Scientist: A phenylalanine on a strand, with a glycine-rich helix nearby, marks this site on our target, a bacterial response regulator.

The target sequence is: MNDTTEQETPRRKKVLLIDDEEDFCFFVKLNLEKTGKYEVITTTSGETGLIMASKEHPDLVLLDIIMPDMNGGQVAGLLLDDANTKDIPVLFITAIASRSETQSQDGIIGGRMFIAKPVTAEELEIKIDSVLHE

The starting binder is: NKEDEILEIVEEAFKEYADEIIEEYDLSPEQEAALYRLFDKYKEDIRDFLQYLMRGSDDDDARDVIRIVFLILKEYFRRIRKDYKEILEILKQ

A model of the two together, with the target as the first chain:
């Protein structure tokens, strides 16, 4: 039953990280790829990130709020405008953890998903799996 | 109009924070002007986020939009010290 094993081997989820801090990009890529569950592509540019999202079709975009060329709001809006990328879930990266008045579902406000910096690789993995329903 | 109302709240938050920064670092009038130019840039960034937020949300929960805006505001407030450290240094204690 050779083909059964290939069908049951989980395909790595592709994660695009758009964040202007090169050290954070390197940290995330290294630690997430070590798990064997993710392929991580990174960029420090919002404009390049939009191109990569359209061409690489990631399963998830991790998106910084503040970037020098294009802010996270511009990137998120343009992702929604593009039919190739509008369905890709976006997880915003913030230095401040949010609180919900109604629920203890930290990081979800108004249907948008946030994760706080600084963040451990374990915290990222848990949140990514939750967003992707793994 | 909702966008303008929320941005007025953002403007007031920037003015209050500006007063704190000016006093804490004893800014000169030229440094005060530079701070306000930076806040004008940040307000435009927040406008972009607000426009994004309003595309995907119902009209009936302005409270959630305001919370996200204040979260983003706090992110920009934290960034101010980094930007001033890299550019001006004299604003740092």
């Amino acid at each position: 039953m050779n083909d059964t094993t290939e069908q049951e081997t989980p395909r790595r989820k592709k994660v695009l990280l758009i964040d202007d801090e090169e050290d954070f990009c390197f940290f995330v890529k290294l630690n997430l790829e070590k798990t064997g569950k993710y392929e991580v592509i990174t960029t420090t540019s919002g404009e390049t990130g939009l191109i990569m999202a359209s061409k690489e079709h990631p399963d998830l975009v991790l998106l910084d709020i503040i970037m020098p060329d294009m802010n996270g709001g511009q990137v998120a809006g343009l992702l929604l405008d593009d039919a190739n990328t509008k369905d890709i879930p976006v997880l915003f990266i913030t230095a401040i953890a949010s609180r919900s008045e109604t629920q203890s579902q930290d990081g979800i406000i108004g249907g948008r998903m946030f994760i706080a910096k600084p963040v451990t690789a374990e915290e990222l993995e848990i949140k990514i799996d939750s967003v992707l329903h793994e | 109009n909702k966008e303008d109302e929320i941005l007025e709240i953002v403007e007031e938050a920037f003015k209050e924070y500006a007063d704190e920064i000016i006093e804490e670092y004893d800014l000169s009038p030229e440094q005060e002007a530079a701070l306000y130019r930076l806040f004008d840039k940040y307000k435009e960034d927040i406008r972009d986020f607000l426009q994004y937020l309003m595309r995907g949300s119902d009209d009936d929960d302005a409270r959630d939009v305001i919370r996200i805006v204040f979260l983003i505001l706090k992110e920009y407030f934290r960034r101010i010290r980094k930007d001033y450290k890299e550019i001006l240094e004299i604003l740092k204690q």

How do they meet?

Colleague: Every structure here is predicted, and every verdict on binding is computed from those structures, not measured. The binder's second helix sets Phe49 and Tyr52 against that phenylalanine, the target's Phe92, while Asp45 and Asp48 hydrogen-bond to the target's Asn71. Its third helix runs past the target's Ile66, Thr94 and Phe114.

Scientist: Each candidate changes the incumbent, the best binder so far. What do p.Ile68Arg and p.Arg78Phe do to predicted affinity?

Colleague: It rises, so both are kept. On the third helix, Arg68 trades the target's Ile109 and Phe114 for Met113. Phe78 still rests on the target's Ala95 but loses arginine's backbone hydrogen bond. Binder Leu53 also shifts from the target's Arg112 to Met113. Nonpolar packing may improve, but neither change can be credited alone.

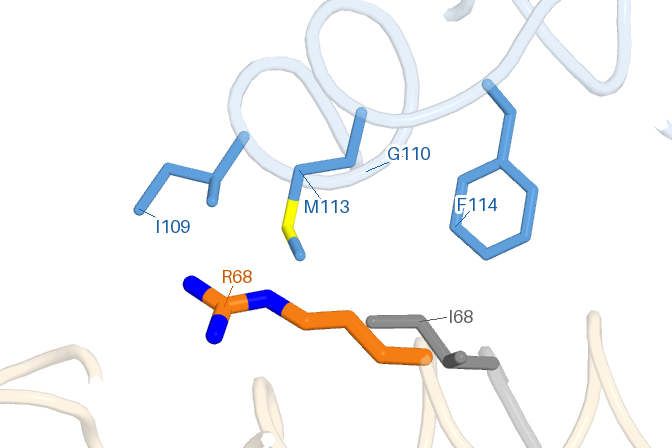
The p.Ile68Arg change near target Ile109, Met113 and Phe114, with the old side chain gray, the new one orange and target residues blue. Dashes in these pictures mark polar contacts in a single prediction; the text counts only contacts that most of the models share.

Scientist: How would you rate p.Asp45Glu, p.Arg67Lys, p.Lys74Ile and p.Glu75Asp together?

Colleague: Very harmful, most likely, and no reliable binding arrangement emerges. In the incumbent, Asp45 bonds to the target's Asn71, Lys74 pairs with its Glu101, and Glu75 bonds to its Thr94 and Ala95 backbone. Arg67 has no stable contact. Altering both acids' reach while removing a salt bridge may disturb too much at once.

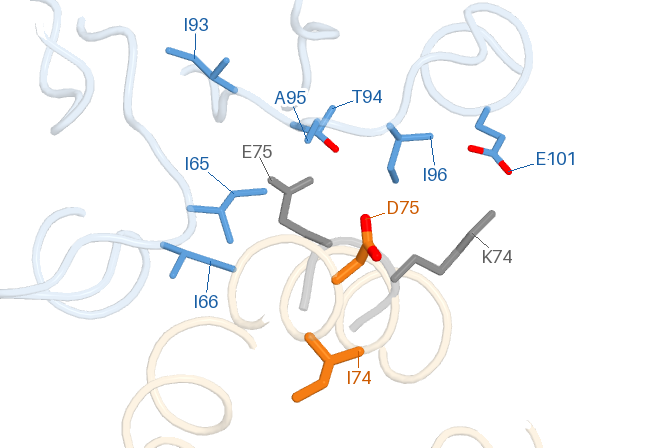
The p.Glu75Asp and p.Lys74Ile changes, overlaid on the earlier pose, near target Thr94, Ala95, Ile96 and Glu101.

Scientist: Might a candidate with p.Glu32Lys and p.Leu53Phe bind more poorly?

Colleague: No, it should bind better, and it becomes the incumbent. On the second helix, Leu53 touched only the target's Met113, whereas Phe53 reaches Phe92 and Phe114 too. Position 32 stays off the interface, so I infer that the larger ring helps by filling this hydrophobic patch.

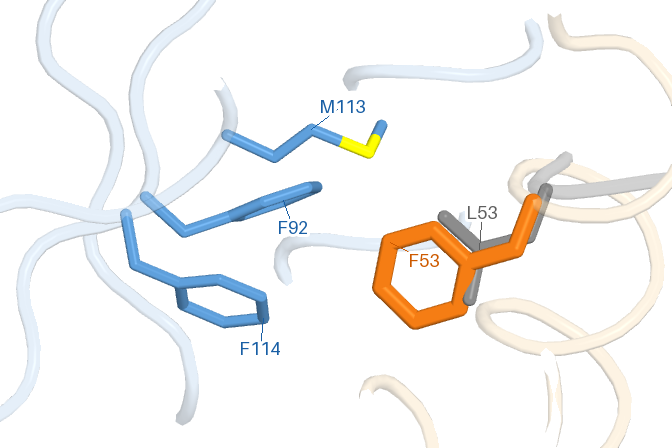
The p.Leu53Phe change among target Phe92, Met113 and Phe114.

Scientist: Would binding be better or worse after p.Asp45His and p.Glu75Leu?

Colleague: Far worse, the prediction says. His45 still touches the target's Asn71, but without the hydrogen bond. Leu75 lies against the target's Ile65 and Ile96 and cannot bond to Thr94 or Ala95. Polar contacts vanish on both helices, and either loss could matter.

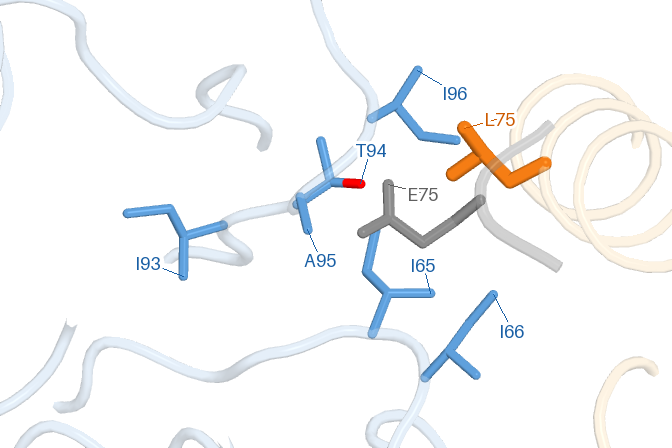
The p.Glu75Leu change near target Ile65, Thr94, Ala95 and Ile96.

Scientist: Do p.Arg67Lys and p.Arg68Thr strengthen binding?

Colleague: No, predicted binding stays about the same, so the incumbent stands. Either residue at 67 only grazes the target's Ile108. Arg68, modelled here bonding to the target's Ile109 backbone and touching Met113 and Phe114, gives way to a threonine against Gly110 and Phe114. That bond seems dispensable.

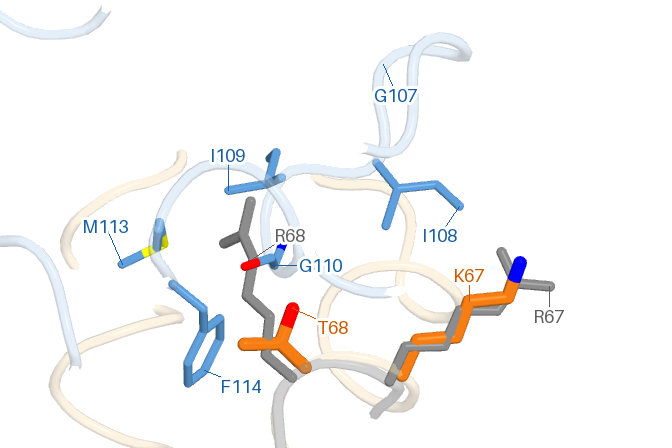
The p.Arg68Thr and p.Arg67Lys changes near target Ile108, Ile109, Gly110 and Phe114.

Scientist: True or false: a candidate with p.Phe53Tyr and p.Arg68Leu binds about as well as the incumbent?

Colleague: False; it is predicted to bind far worse. Tyr53 leaves the target's Phe92, Met113 and Phe114 for Gly110 and Arg112, while Leu68 keeps only Phe114. Since position 68 tolerated threonine, I suspect the tyrosine, whose hydroxyl would be costly to bury among nonpolar groups.

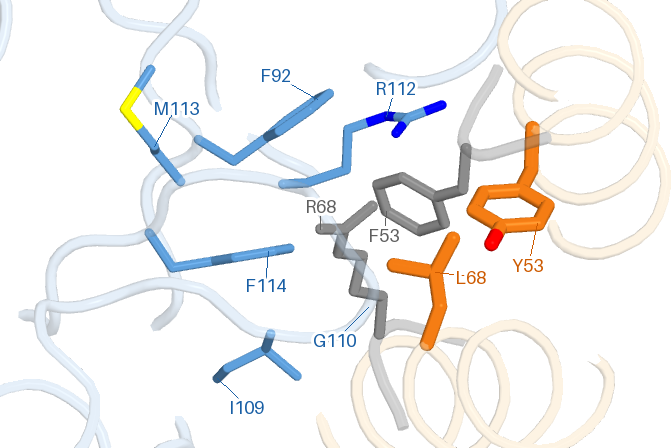
The p.Phe53Tyr and p.Arg68Leu changes near target Phe92, Arg112, Met113 and Phe114.

Scientist: How does predicted affinity respond to p.Lys15His, p.Gly56Ile, p.Asp60Gly and p.Asp64Glu?

Colleague: It rises, and all four carry forward. Gly56 made no lasting contact, but Ile56 lies against the target's Leu80 and Met113, extending the second helix's hydrophobic face. Glu64 touches the target's Ile109 as aspartate did, and His15 and loop residue Gly60 stay clear. Isoleucine is the plausible contributor, though it isn't tested alone.

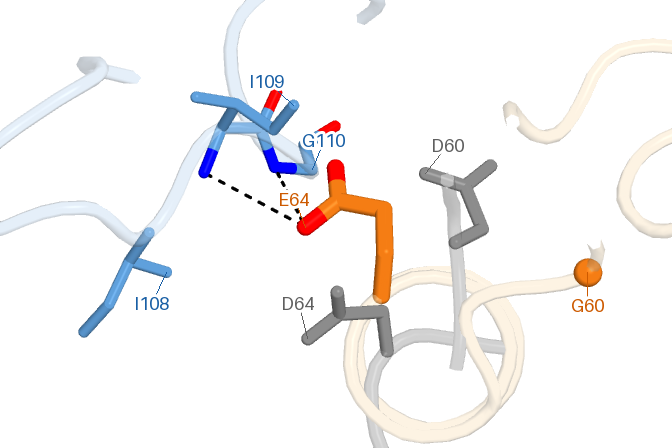
The p.Asp64Glu and p.Asp60Gly changes, with target Ile108, Ile109 and Gly110.

Scientist: What is your rating of p.Leu71Phe with p.Ile80Leu?

Colleague: Neutral, most likely, so neither is kept. On the third helix, Leu71 touches the target's Glu101 and Phe114. The ring keeps Phe114 and swaps Glu101 for Thr94, Ala97 and Thr102, with no evident benefit. Binder position 80 stays off the interface.

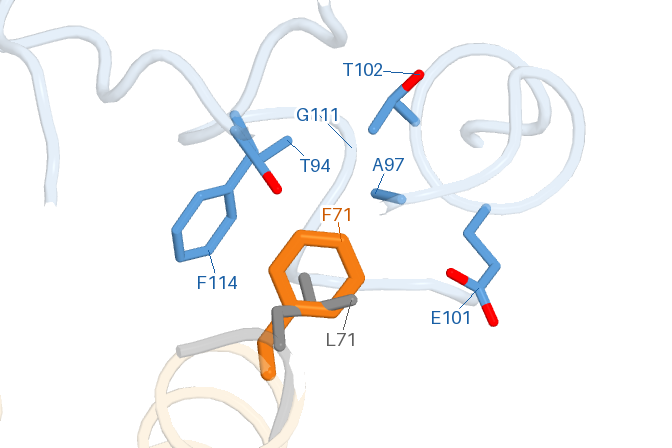
The p.Leu71Phe change among target Thr94, Ala97, Thr102 and Phe114.

Scientist: Might p.Asp61Glu with p.Arg79Gln be expected to weaken binding?

Colleague: No, binding should be similar. Binder position 61 is in a loop with no stable target contact. Gln79 leans on the target's Ile66 just as Arg79 does, suggesting that the charge is unnecessary.

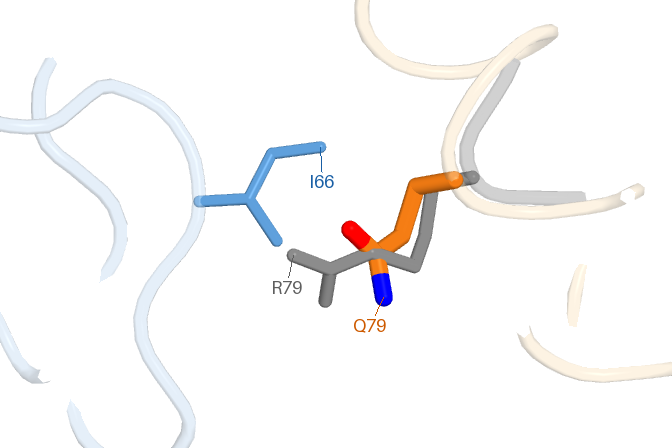
The p.Arg79Gln change beside target Ile66.

Scientist: Is binding better or worse after p.Phe53His and p.Leu71Lys?

Colleague: Far worse, apparently, with no trustworthy placement of the binder. The incumbent's Phe53 covers the target's Phe92 and Met113, and its Leu71 covers Phe114. A polar ring and a charged amine probably suit those greasy surfaces poorly, though their effects can't be separated.

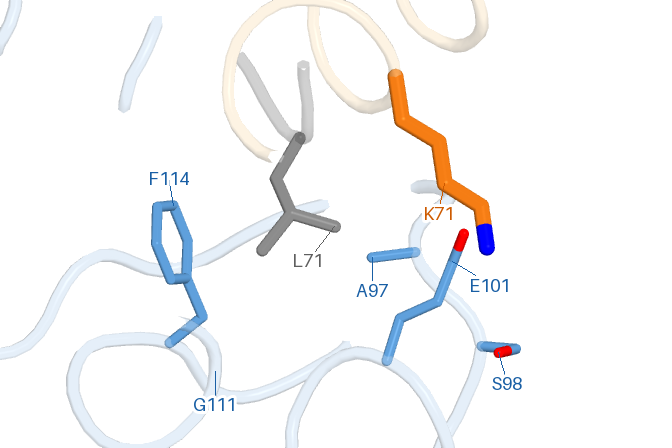
The p.Leu71Lys change, overlaid on the earlier pose, near target Glu101 and Phe114.

Scientist: Does combining p.Leu71Phe and p.Arg79Gln strengthen binding?

Colleague: No, it should stay about the same. Here Phe71 keeps leucine's target partners, Glu101 and Phe114, and Gln79 keeps Ile66. Much the same surface appears to be covered.

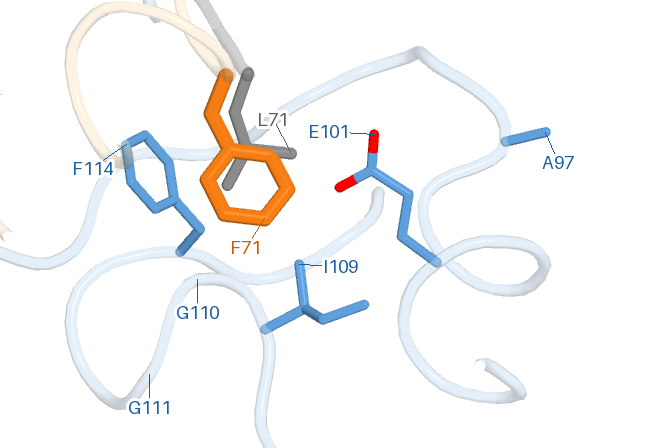
The p.Leu71Phe change near target Glu101 and Phe114.

Scientist: Suppose I claim that p.Leu71Phe with p.Glu75Ala binds about as well as the incumbent. True or false?

Colleague: True, as predicted. Ala75 loses both hydrogen bonds and touches only the target's Thr94, while Phe71 spreads over the target's Thr94, Ile96, Ile109 and Phe114. The ring may compensate, or glutamate's bonds may be worth less than they look. That casts more suspicion on the earlier Asp45 changes.

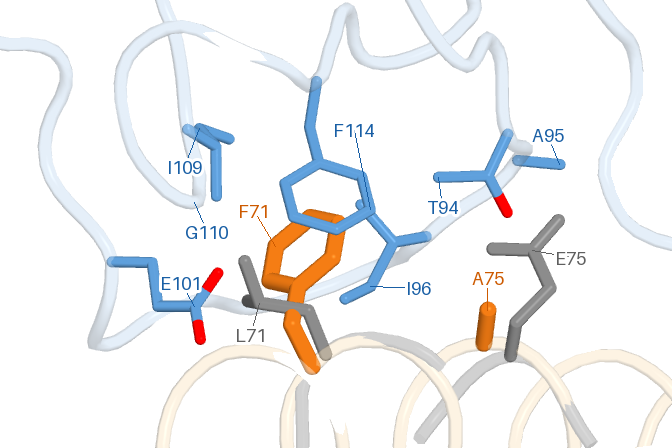
The p.Glu75Ala and p.Leu71Phe changes near target Thr94, Ala95, Ile96 and Phe114.

Scientist: What happens to predicted affinity with p.Lys43Val and p.Ile72Val?

Colleague: It holds steady. Binder position 43 makes no regular contact. On the third helix, the shorter Val72 loses the target's Ile65 but keeps Phe114, which seems sufficient.

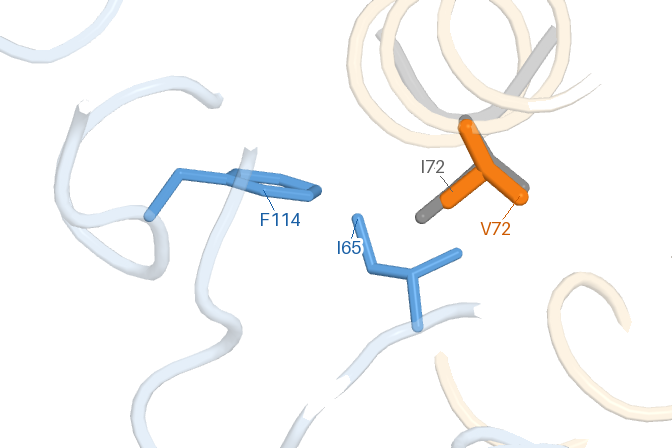
The p.Ile72Val change near target Ile65 and Phe114.

Scientist: How do p.Glu64Leu and p.Leu71Met rate?

Colleague: Most likely neutral. Leu64 still meets the target's Ile109, so an acid seems unnecessary there. Met71, flexible and nonpolar, preserves leucine's contacts with the target's Glu101 and Phe114.

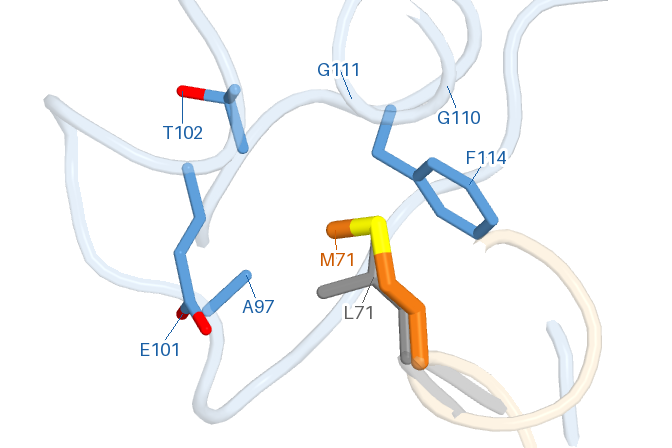
The p.Leu71Met change near target Glu101 and Phe114.

Scientist: Would you expect poorer binding from p.Arg67Phe with p.Lys74Ser?

Colleague: No, similar binding is expected. Where Arg67 only brushed the target's Ile108, Phe67 lies against Glu101, Gly110 and Gly111. Ser74 keeps the target's Ile96 but gives up the Glu101 salt bridge. Gain and loss may cancel, or both may be minor.

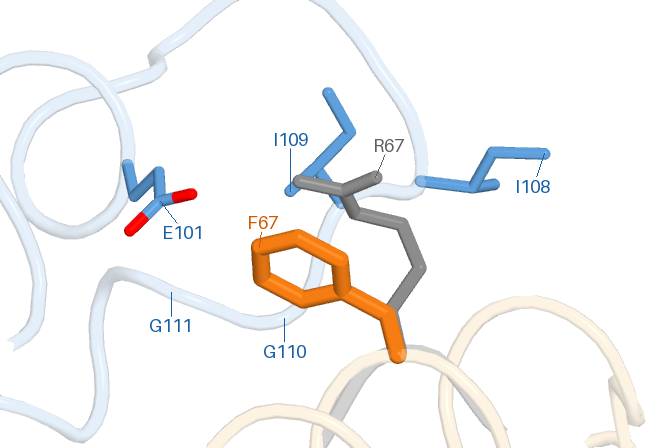
The p.Arg67Phe change near target Glu101, Gly110 and Gly111.

Scientist: After p.Leu71Phe, p.Glu75Leu, p.Tyr76Phe and p.Phe78Arg, would the binder hold the target more tightly or less?

Colleague: Less tightly, by prediction. Leu75 abandons the bonds to the target's Thr94 and Ala95 and moves toward Ile96 and Ala97. Phe71 adds the target's Gly110, Phe76 adds Ile65, and Arg78 gains a bond to the Ile96 backbone and a salt bridge with Glu101. On the second helix, though, binder Phe53 loses the target's Phe92 and Ile56 loses Met113. Since alanine was tolerated at 75, leucine's branched bulk may be unsettling the fit, but it never appears alone.

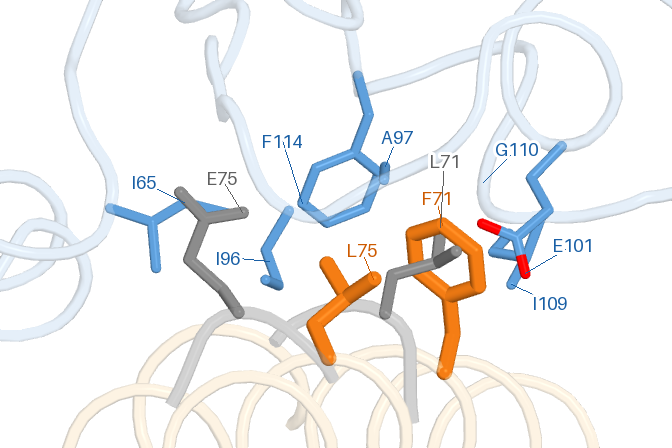
The p.Glu75Leu and p.Leu71Phe changes near target Ile96, Ala97, Glu101 and Phe114.

Scientist: Which design comes out best overall?

Colleague: The incumbent, carrying p.Lys15His, p.Glu32Lys, p.Leu53Phe, p.Gly56Ile, p.Asp60Gly, p.Asp64Glu, p.Ile68Arg and p.Arg78Phe. It is predicted to bind far better than the start, with a confidently modelled interface.

Its sequence is: NKEDEILEIVEEAFHEYADEIIEEYDLSPEQKAALYRLFDKYKEDIRDFLQYFMRISDDGDAREVIRRVFLILKEYFFRIRKDYKEILEILKQ

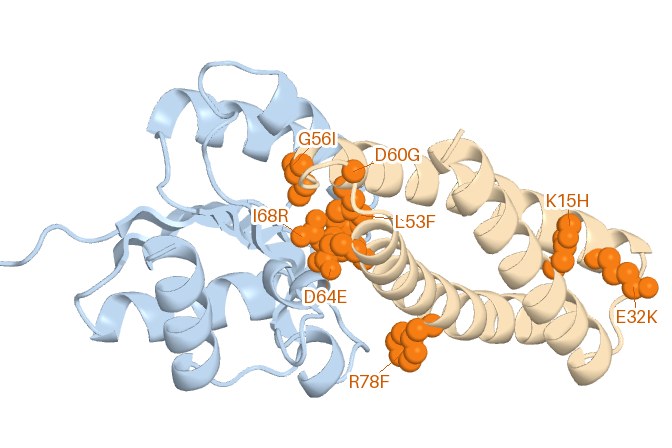
The final complex, with the target pale blue, the binder pale orange and side chains that differ from the start as orange spheres.

Scientist: So what does this target want from a binder?

Colleague: The predictions favor a hydrophobic face on the second helix, with Phe49, Tyr52, Phe53 and Ile56 covering the target's Leu80, Phe92 and Met113. At its edges, binder Asp45 and Asp48 bond to the target's Asn71, and Arg55 pairs with Asp81.

On the third helix, they favor nonpolar side chains against the target's Phe114: leucine, methionine or phenylalanine at 71, and isoleucine or valine at 72. Phe78 rests on the target's Ile96. Glu75 bonds to the target's Thr94 and Ala95, though alanine serves alongside Phe71. Binder positions 64, 67, 74 and 79 look permissive, and 68 accepts arginine or threonine.

They argue against tyrosine or histidine at 53, lysine at 71, leucine or aspartate at 75, and replacing Asp45. Each of those appears only alongside other changes, so these cautions remain inferences.